# Mutating a helical minibinder against the UPF0235 protein ENN66_02100

An exposed valine, a small hydrophobic spot with glutamates for neighbours, marks this site on the bacterial UPF0235 protein ENN66_02100. It sits on a surface of β-strands bordered by loops rich in polar and charged residues.

Target sequence: MSRLWFQENKDGVVFRVHVQPRSSRNRLLGRHGEALKISLTAPPVEGAANRLCREFVAELLGLSKSQVEVVAGLKSRLKTIQVETLSGAELLRRCEIAESLNGCTLMAEAPRRPKAGGNDN

Starting minibinder, 64 residues: QEEKEEEEERERKLMEMFLRIFVKLAKENPEKKDEIFEFLIANAKHSPFAYELYRRFRKEMRKQ

Predicted structure:
Amino acid sequence: MSRLWFQENKDGVVFRVHVQPRSSRNRLLGRHGEALKISLTAPPVEGAANRLCREFVAELLGLSKSQVEVVAGLKSRLKTIQVETLSGAELLRRCEIAESLNGCTLMAEAPRRPKAGGNDN
Amino acid sequence: QEEKEEEEERERKLMEMFLRIFVKLAKENPEKKDEIFEFLIANAKHSPFAYELYRRFRKEMRKQ
């Protein structure tokens, strides 16, 4: 499984999203290489797809829309996203939570070893 | 002290020059905009100059 690429900067974190356009609904689909994979209902035209991408990513990660910006890939399926006021570790945690809530198979379980205390989740 | 001020002014002028060039290229060609962003993102990790240029370039591109 590919790890999510991200890069921290002073404003927060940059990562990538691969968009499948013209879908019946907006969905988190898992991973596409080092990017999150999502579907969007919008056609692949820059204005609509980019606005929906920003809004859906914010919803997925529990962020306000003002924290999320599509900075590159405005006419491409592979979009580069700047997230404000978020660390890379927190980005990973939120992505894992979102993938778990959406039943993505790329989040294979990491079984907990109950030997020491039975911490089973 | 004068050397520090001269160096800061030179860096500021370089920043303004690169910003103008990148903004012009990006307005003329959307593929150049993405290339510039990816270049600046890749360099921002270890270059404060590249990071500040990335930040200013983002601001200029939002006006579109």

The structures and every rise or fall in binding come from computation, and no measurement confirms them.

The binder's second helix runs across target Val71, Ala72 and Val14, with binder Glu38 reaching target Arg16 and Thr80. Its third helix faces the target's Asn9–Asp11 loop, Glu69 and Glu84. Mutations are always in the binder, and the partners they touch are in the target. Each variant is built on and compared with the working design, the best so far.

## D34I

Asp34, in helix 2, rests against Ala72 and hydrogen-bonds to the backbone of Gly73. With isoleucine here, predicted affinity decreases sharply. No reliable complex emerges, plausibly because a hydrocarbon side chain cannot replace that hydrogen bond.

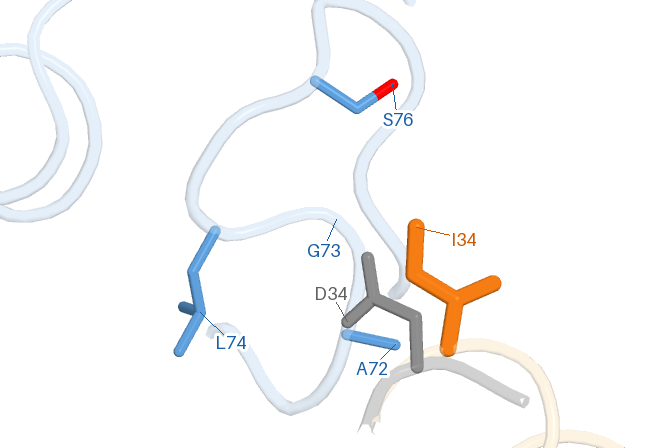
D34I, with the old side chain in gray, the new one in orange, and target Ala72, Gly73 and Leu74 in blue. Dashes in these pictures mark polar contacts in a single prediction; a bond that most other predictions lack is treated as absent in the text.

## K33Q, F37I and Y54W

In helix 2, Lys33 lies against Leu74 and Phe37 covers Val71 and Ala72, while Tyr54 in helix 3 hydrogen-bonds to Gln82. Predicted affinity is essentially unchanged, and the mutations are not kept. Gln33 only grazes Leu74, Ile37 retains the phenylalanine's partners, and Trp54 trades the hydrogen bond for contact with Val71. Each change may be tolerated, or gains and losses may cancel.

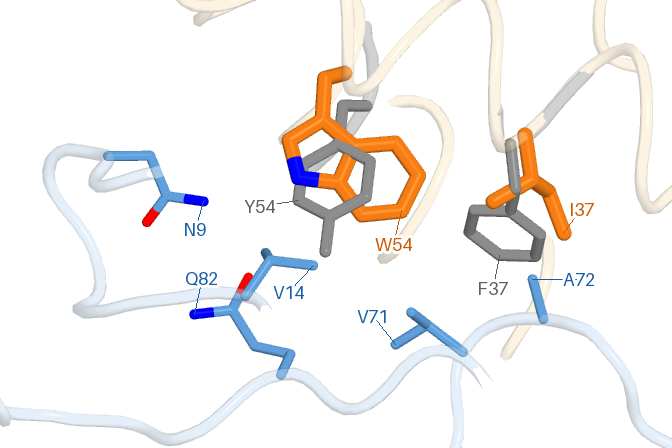
Y54W and F37I beside target Val71, Ala72 and Gln82.

## Y51V

Tyr51 in helix 3 lies along Asn9 and Lys10 and hydrogen-bonds to Asp11. Valine is expected to reduce affinity greatly. The binder's placement becomes uncertain, probably because valine is too short to cover the loop as the ring does.

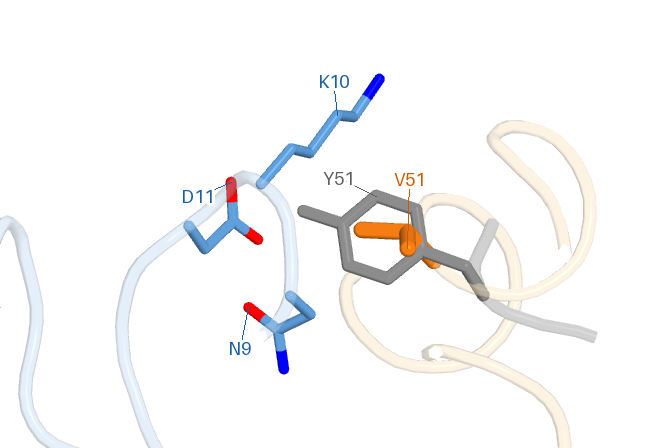
Y51V against target Asn9, Lys10 and Asp11.

## K45M and R58Y

Lys45, in a binder loop, brushes Gln7. Arg58, in helix 3, forms salt bridges with Asp11, Glu69 and Glu84 while leaning on Val71 and Gln82. Predicted affinity decreases steeply, with no dependable bound structure. Removing a positive charge from this acidic cluster is the likelier cause, though the pair does not separate the effects.

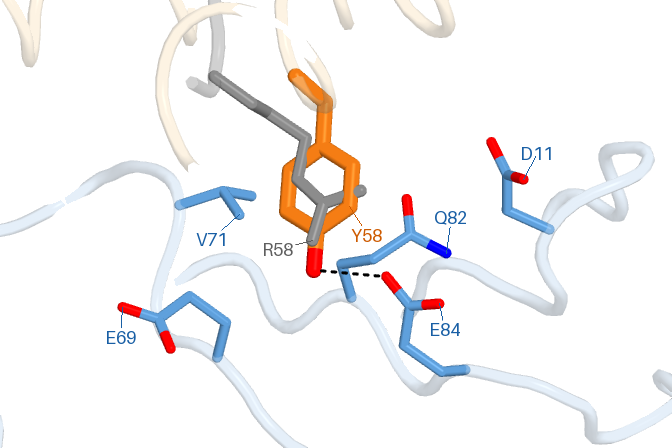
R58Y among target Asp11, Glu69 and Glu84.

## R58Y

Here Arg58 alone is replaced, at the same acidic cluster, and binder Lys45 stays. Again there is a large decrease in predicted affinity and no settled complex. This mutation is therefore sufficient for a heavy loss, presumably because a neutral, rigid ring cannot pair with the carboxylates as guanidinium does.

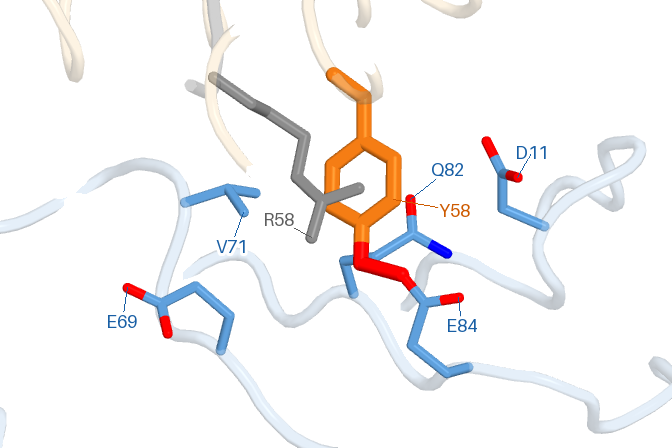
R58Y with target Asp11, Glu69, Val71, Gln82 and Glu84.

## I41T, A42Q and K45Y

Ile41 in helix 2 sits against Val14 and has a backbone hydrogen bond with Gln7, which binder Ala42 and Lys45 touch lightly. Together the mutations are expected to reduce affinity severely, and the bound arrangement is unresolved. The smaller, more polar threonine may cover Val14 poorly, but either of the other changes could contribute.

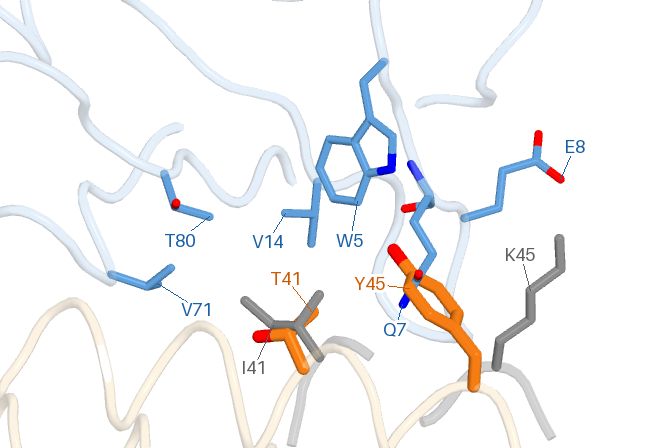
K45Y and I41T, laid onto the earlier design's pose, near target Trp5, Gln7 and Val14.

## D34N, K45R and R62Y

Asp34 bonds to the Gly73 backbone, Lys45 skims Gln7, and Arg62 in helix 3 makes a salt bridge with Glu69. Predicted affinity decreases markedly, so the starting sequence remains the working design. The new contacts cannot be trusted. Tyrosine cannot keep the salt bridge, and asparagine may be a weaker hydrogen-bond acceptor than aspartate, but neither explanation is isolated.

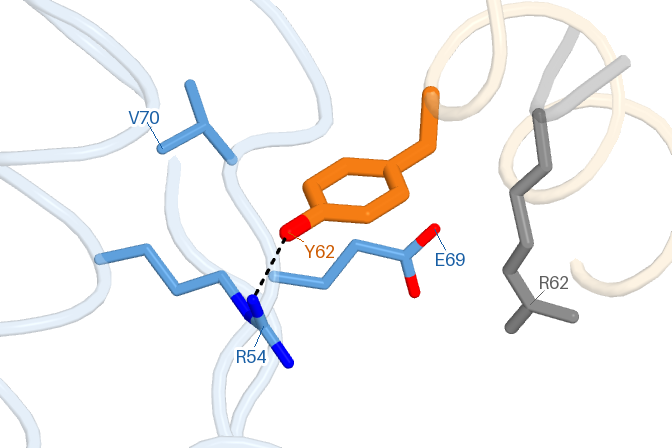
R62Y near target Arg54, Glu69 and Val70.

## Y51F

This mutation removes the hydroxyl from Tyr51, which hydrogen-bonds to Asp11 and lies along Asn9 and Lys10. Predicted affinity increases, and Y51F enters the working design. Phe51 rests against Asn9, Lys10 and Asp11, and binder Arg55 gains a salt bridge to Asp11. Set beside the valine result, this suggests that the ring is what matters, and that Asp11 is better served by a charged partner.

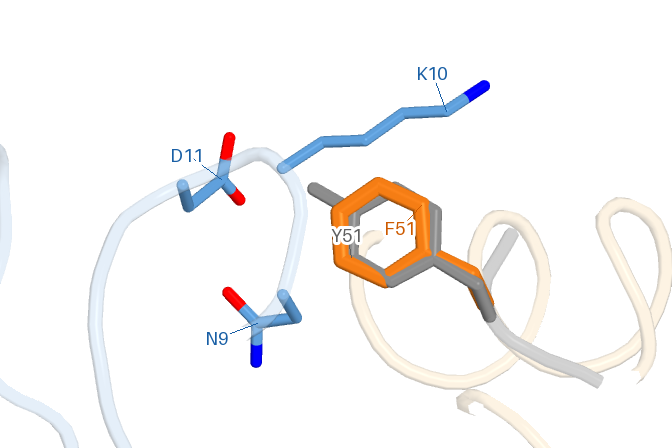
Y51F beside target Asn9, Lys10 and Asp11.

## R58Y alongside Phe51

Arg58 still bridges Asp11, Glu69 and Glu84 when tyrosine is tried in the new background. The mutation is expected to reduce affinity and is dropped. Once more the binder has no well-defined position, so its Arg55 apparently cannot stand in for Arg58.

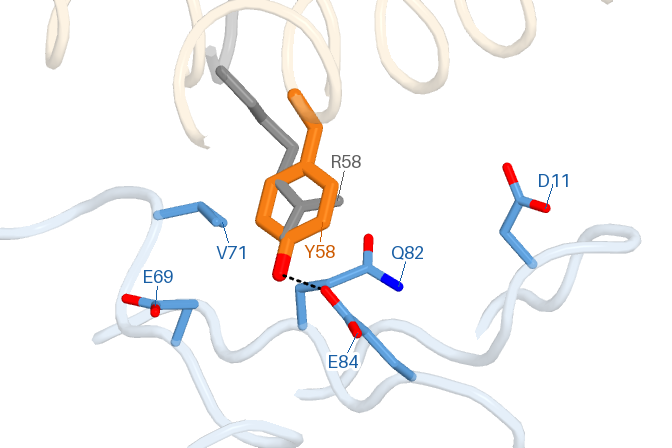
R58Y facing target Asp11, Glu69 and Glu84.

## I41E

Glutamate replaces Ile41, the residue against Val14 with a backbone bond to Gln7. The decrease in predicted affinity is large, and no convincing complex forms. A likely reason is the cost of stripping water from a carboxylate to set it against a nonpolar side chain.

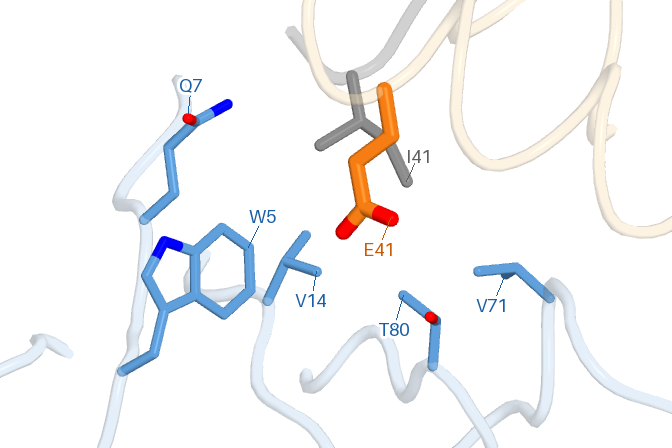
I41E, superimposed on the earlier design's pose, near target Gln7, Val14 and Val71.

## K33R

In the working design, Lys33 makes only glancing contact with Leu74. Arginine is expected to enhance affinity, and it is carried forward. Arg33 lies against Leu74 and hydrogen-bonds to the Val71 backbone, while binder Phe37 regains contact with Ala72. Since the charge is unchanged, the benefit probably comes from the reach and hydrogen-bonding geometry of guanidinium.

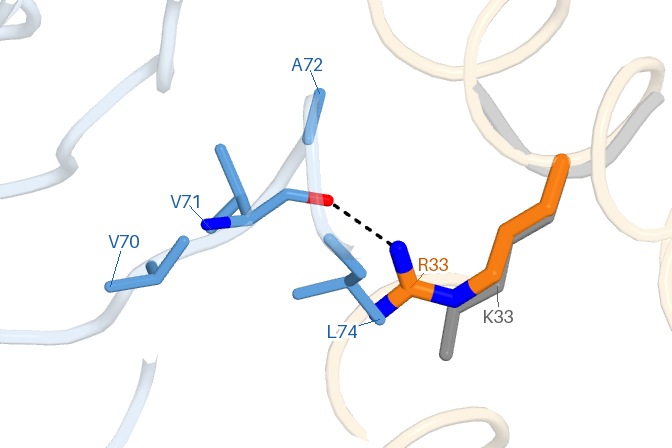
K33R alongside target Val71, Ala72 and Leu74.

## I41H

Ile41, still meeting Val14 and Gln7, now becomes histidine. Predicted affinity decreases greatly, leaving no reliable docking. Histidine is mostly neutral, so charge alone would not explain both this and the glutamate result. The surface around Val14 seems to prefer an aliphatic partner.

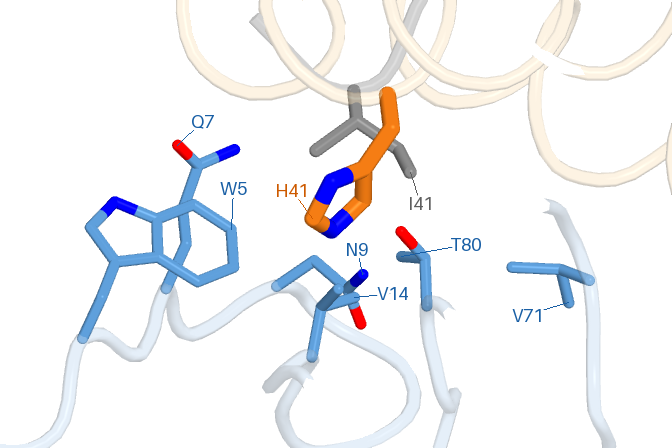
I41H, laid onto the earlier design's pose, near target Trp5, Gln7 and Val14.

## A42N, F51Y and R58N

Ala42 grazes Gln7, Phe51 covers the Asn9–Asp11 loop, and Arg58 occupies the acidic cluster. This combination is expected to reduce affinity substantially, and its interface cannot be placed with confidence. It reverses the favorable Y51F and removes the charge at position 58, and both changes could contribute. The effect of Asn42 is unknown.

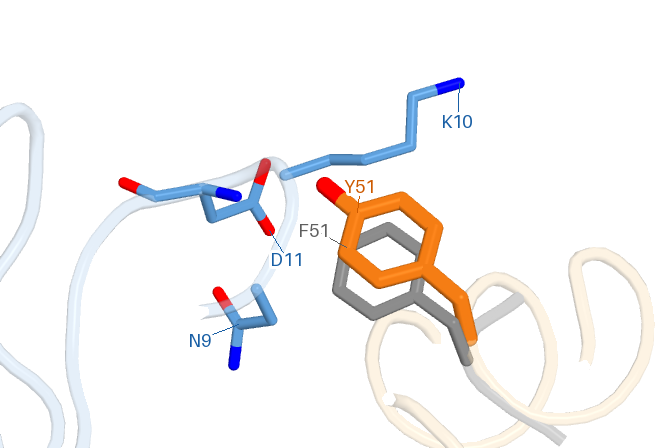
F51Y, overlaid on the earlier design's pose, with target Asn9, Lys10 and Asp11.

## P30Y, I41L and R58K

Pro30, at the start of helix 2, just reaches Lys75. Ile41 meets Val14 and Gln7, and Arg58 bridges Asp11, Glu69 and Glu84. Predicted affinity decreases sharply.

Tyr30 leans on Lys75 and Leu41 preserves the isoleucine's contacts. Lys58 touches Glu69 and Val71 but keeps a salt bridge only to Glu84, and binder Phe37 loses Ala72. Lysine's compact ammonium group may be unable to span the cluster, although the other mutations could share the blame.

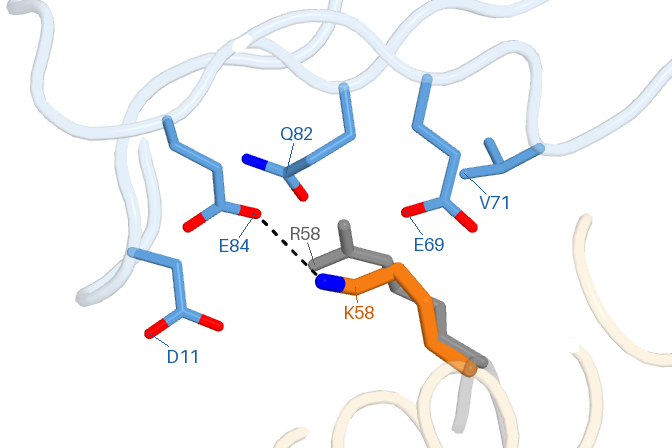
R58K among target Asp11, Glu69, Val71 and Glu84.

## Y54S

Tyr54 reaches from helix 3 to hydrogen-bond with Gln82. Serine brings a large decrease in predicted affinity and an ill-defined complex. Its hydroxyl probably falls short of the target. Tryptophan was tolerated here in combination, without that hydrogen bond, so aromatic bulk may matter more than the bond itself.

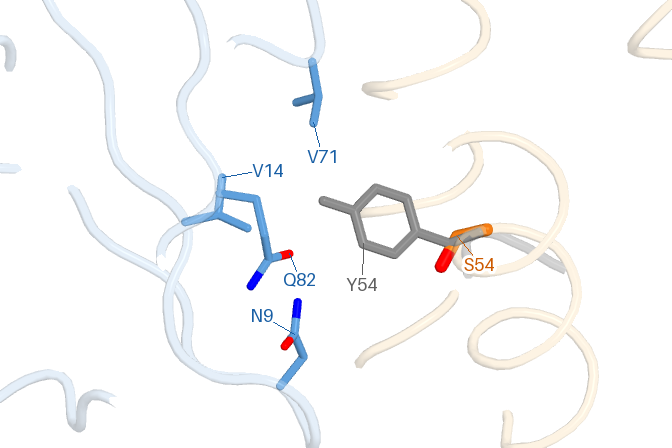
Y54S, placed on the earlier design's pose, near target Val14, Val71 and Gln82.

## N29S and K45S

Both positions lie in binder loops: Asn29 has no lasting target contact, and Lys45 by now rests against Gln7. Predicted affinity increases, and both serines join the working design.

Ser29 remains unengaged, and Ser45 merely brushes Gln7 and Glu8. Binder Tyr54 settles against Gln82, while binder Ile41 loses its backbone bond to Gln7. A small shift in seating is possible, but these contacts do not clearly explain the gain or assign it to either serine.

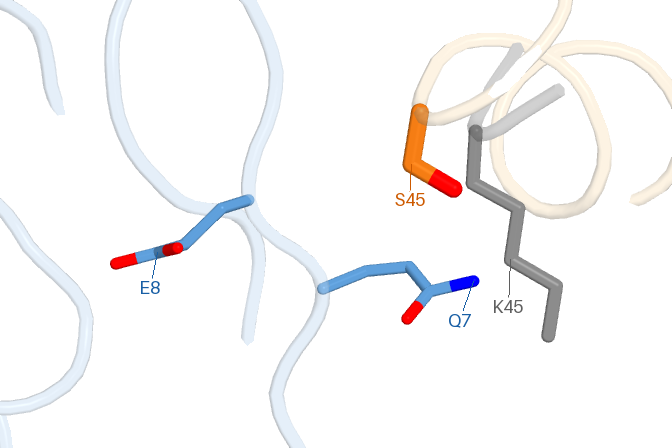
K45S beside target Gln7 and Glu8.

## E5P and L14I

Glu5 and Leu14 belong to the binder's first helix, and neither contacts the target consistently. Predicted affinity holds about level, so the working design stays as it is. The replacements are equally unengaged, which may be why even a helix-disrupting proline, close to the chain's start, makes little difference.

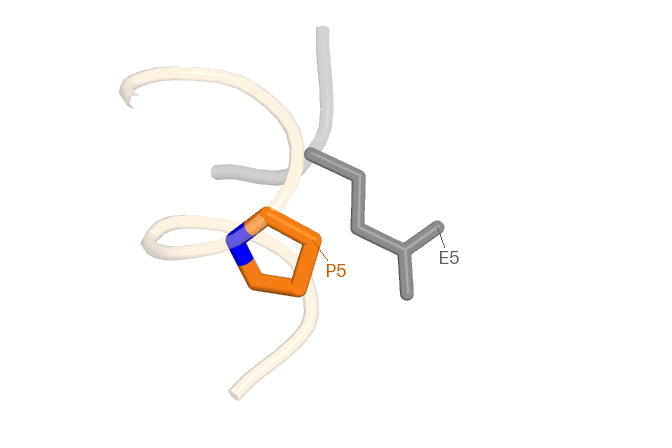
E5P, with no target residue near enough to be drawn.

## A44R, F51W and R62K

Ala44, at the end of helix 2, lightly touches Asn9. Phe51 covers that same loop, and Arg62 pairs with Glu69. The mutations are expected to reduce affinity greatly, and no credible bound arrangement results. Arginine and tryptophan might crowd the loop, and lysine might reach Glu69 less well, but these effects cannot be separated.

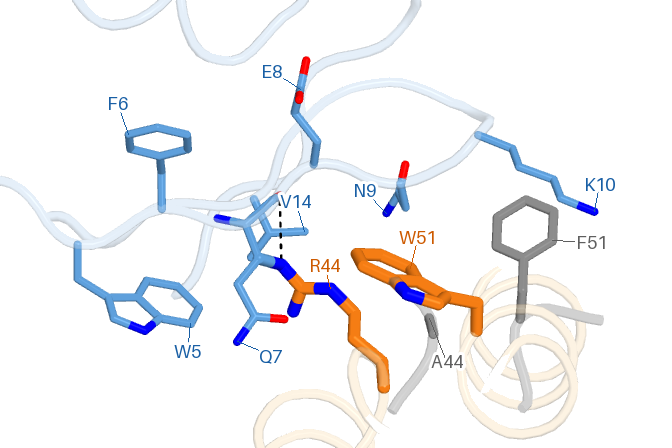
F51W and A44R along target Gln7, Glu8, Asn9 and Lys10.

## P30D, F37M and P48D

Pro30 now lies against Lys75, Phe37 covers Val71 and Ala72, and Pro48 in helix 3 has no regular partner. Predicted affinity increases, and the whole set is kept.

Asp30 forms a salt bridge with Lys75, as Asp48 does with Lys10. Met37 maintains the hydrophobic contacts, while binder Arg33 loses its bond to the Val71 backbone. Pairing the lysines at the edges of the site is a plausible source of the gain, though no mutation is tested alone.

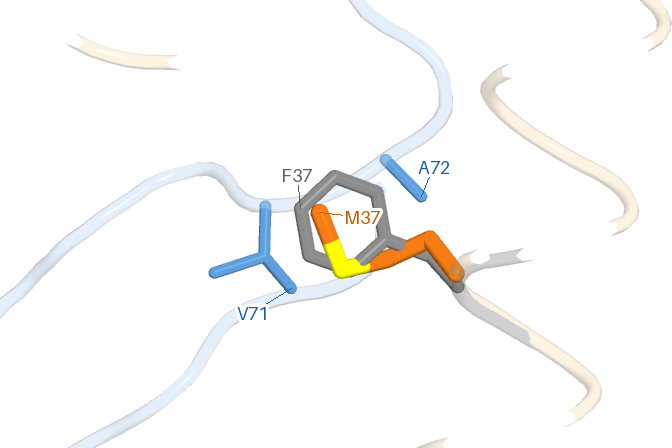
F37M over target Val71 and Ala72.

## The design with N29S, P30D, K33R, F37M, K45S, P48D and Y51F

The best design overall is: QEEKEEEEERERKLMEMFLRIFVKLAKESDEKRDEIMEFLIANASHSDFAFELYRRFRKEMRKQ

Its predicted affinity is far higher than that of the starting sequence, and its interface is modelled with confidence. In this complex, target Gln7 hydrogen-bonds with binder Ser45 and has a backbone bond with binder Ala42.

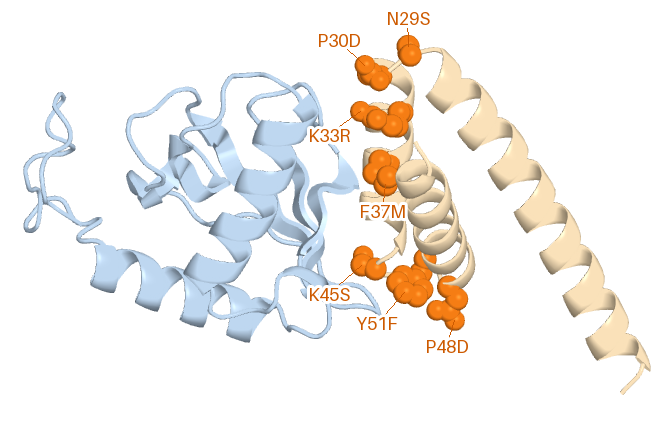
The whole final complex, with the target pale blue, the binder pale orange, and side chains that differ from the start as orange spheres.

The predictions favor a binder with a nonpolar centre and matching charges around it. At the centre, they favor an aliphatic residue such as Ile41 against target Val14, a hydrophobic side chain at 37 over target Val71 and Ala72, phenylalanine at 51 along the target's Asn9–Asp11 loop, and a large aromatic at 54 near target Gln82.

Among the charges, arginine at 58 has the strongest support, spanning target Asp11, Glu69 and Glu84 with binder Arg55 and Arg62 beside it. Aspartate at 34 suits the target's Gly73 backbone, and arginine at 33 suits the region around target Leu74. Aspartates at 30 and 48, facing the target's lysines, and serines at 29 and 45 are supported only in combinations. Binder Glu38 pairs with target Arg16 but is never varied.

The changes to avoid, by these predictions, are replacing Arg58, putting a polar or charged residue at 41, shrinking the rings at 51 or 54 to small side chains, and exchanging Asp34 for a hydrophobic residue such as isoleucine.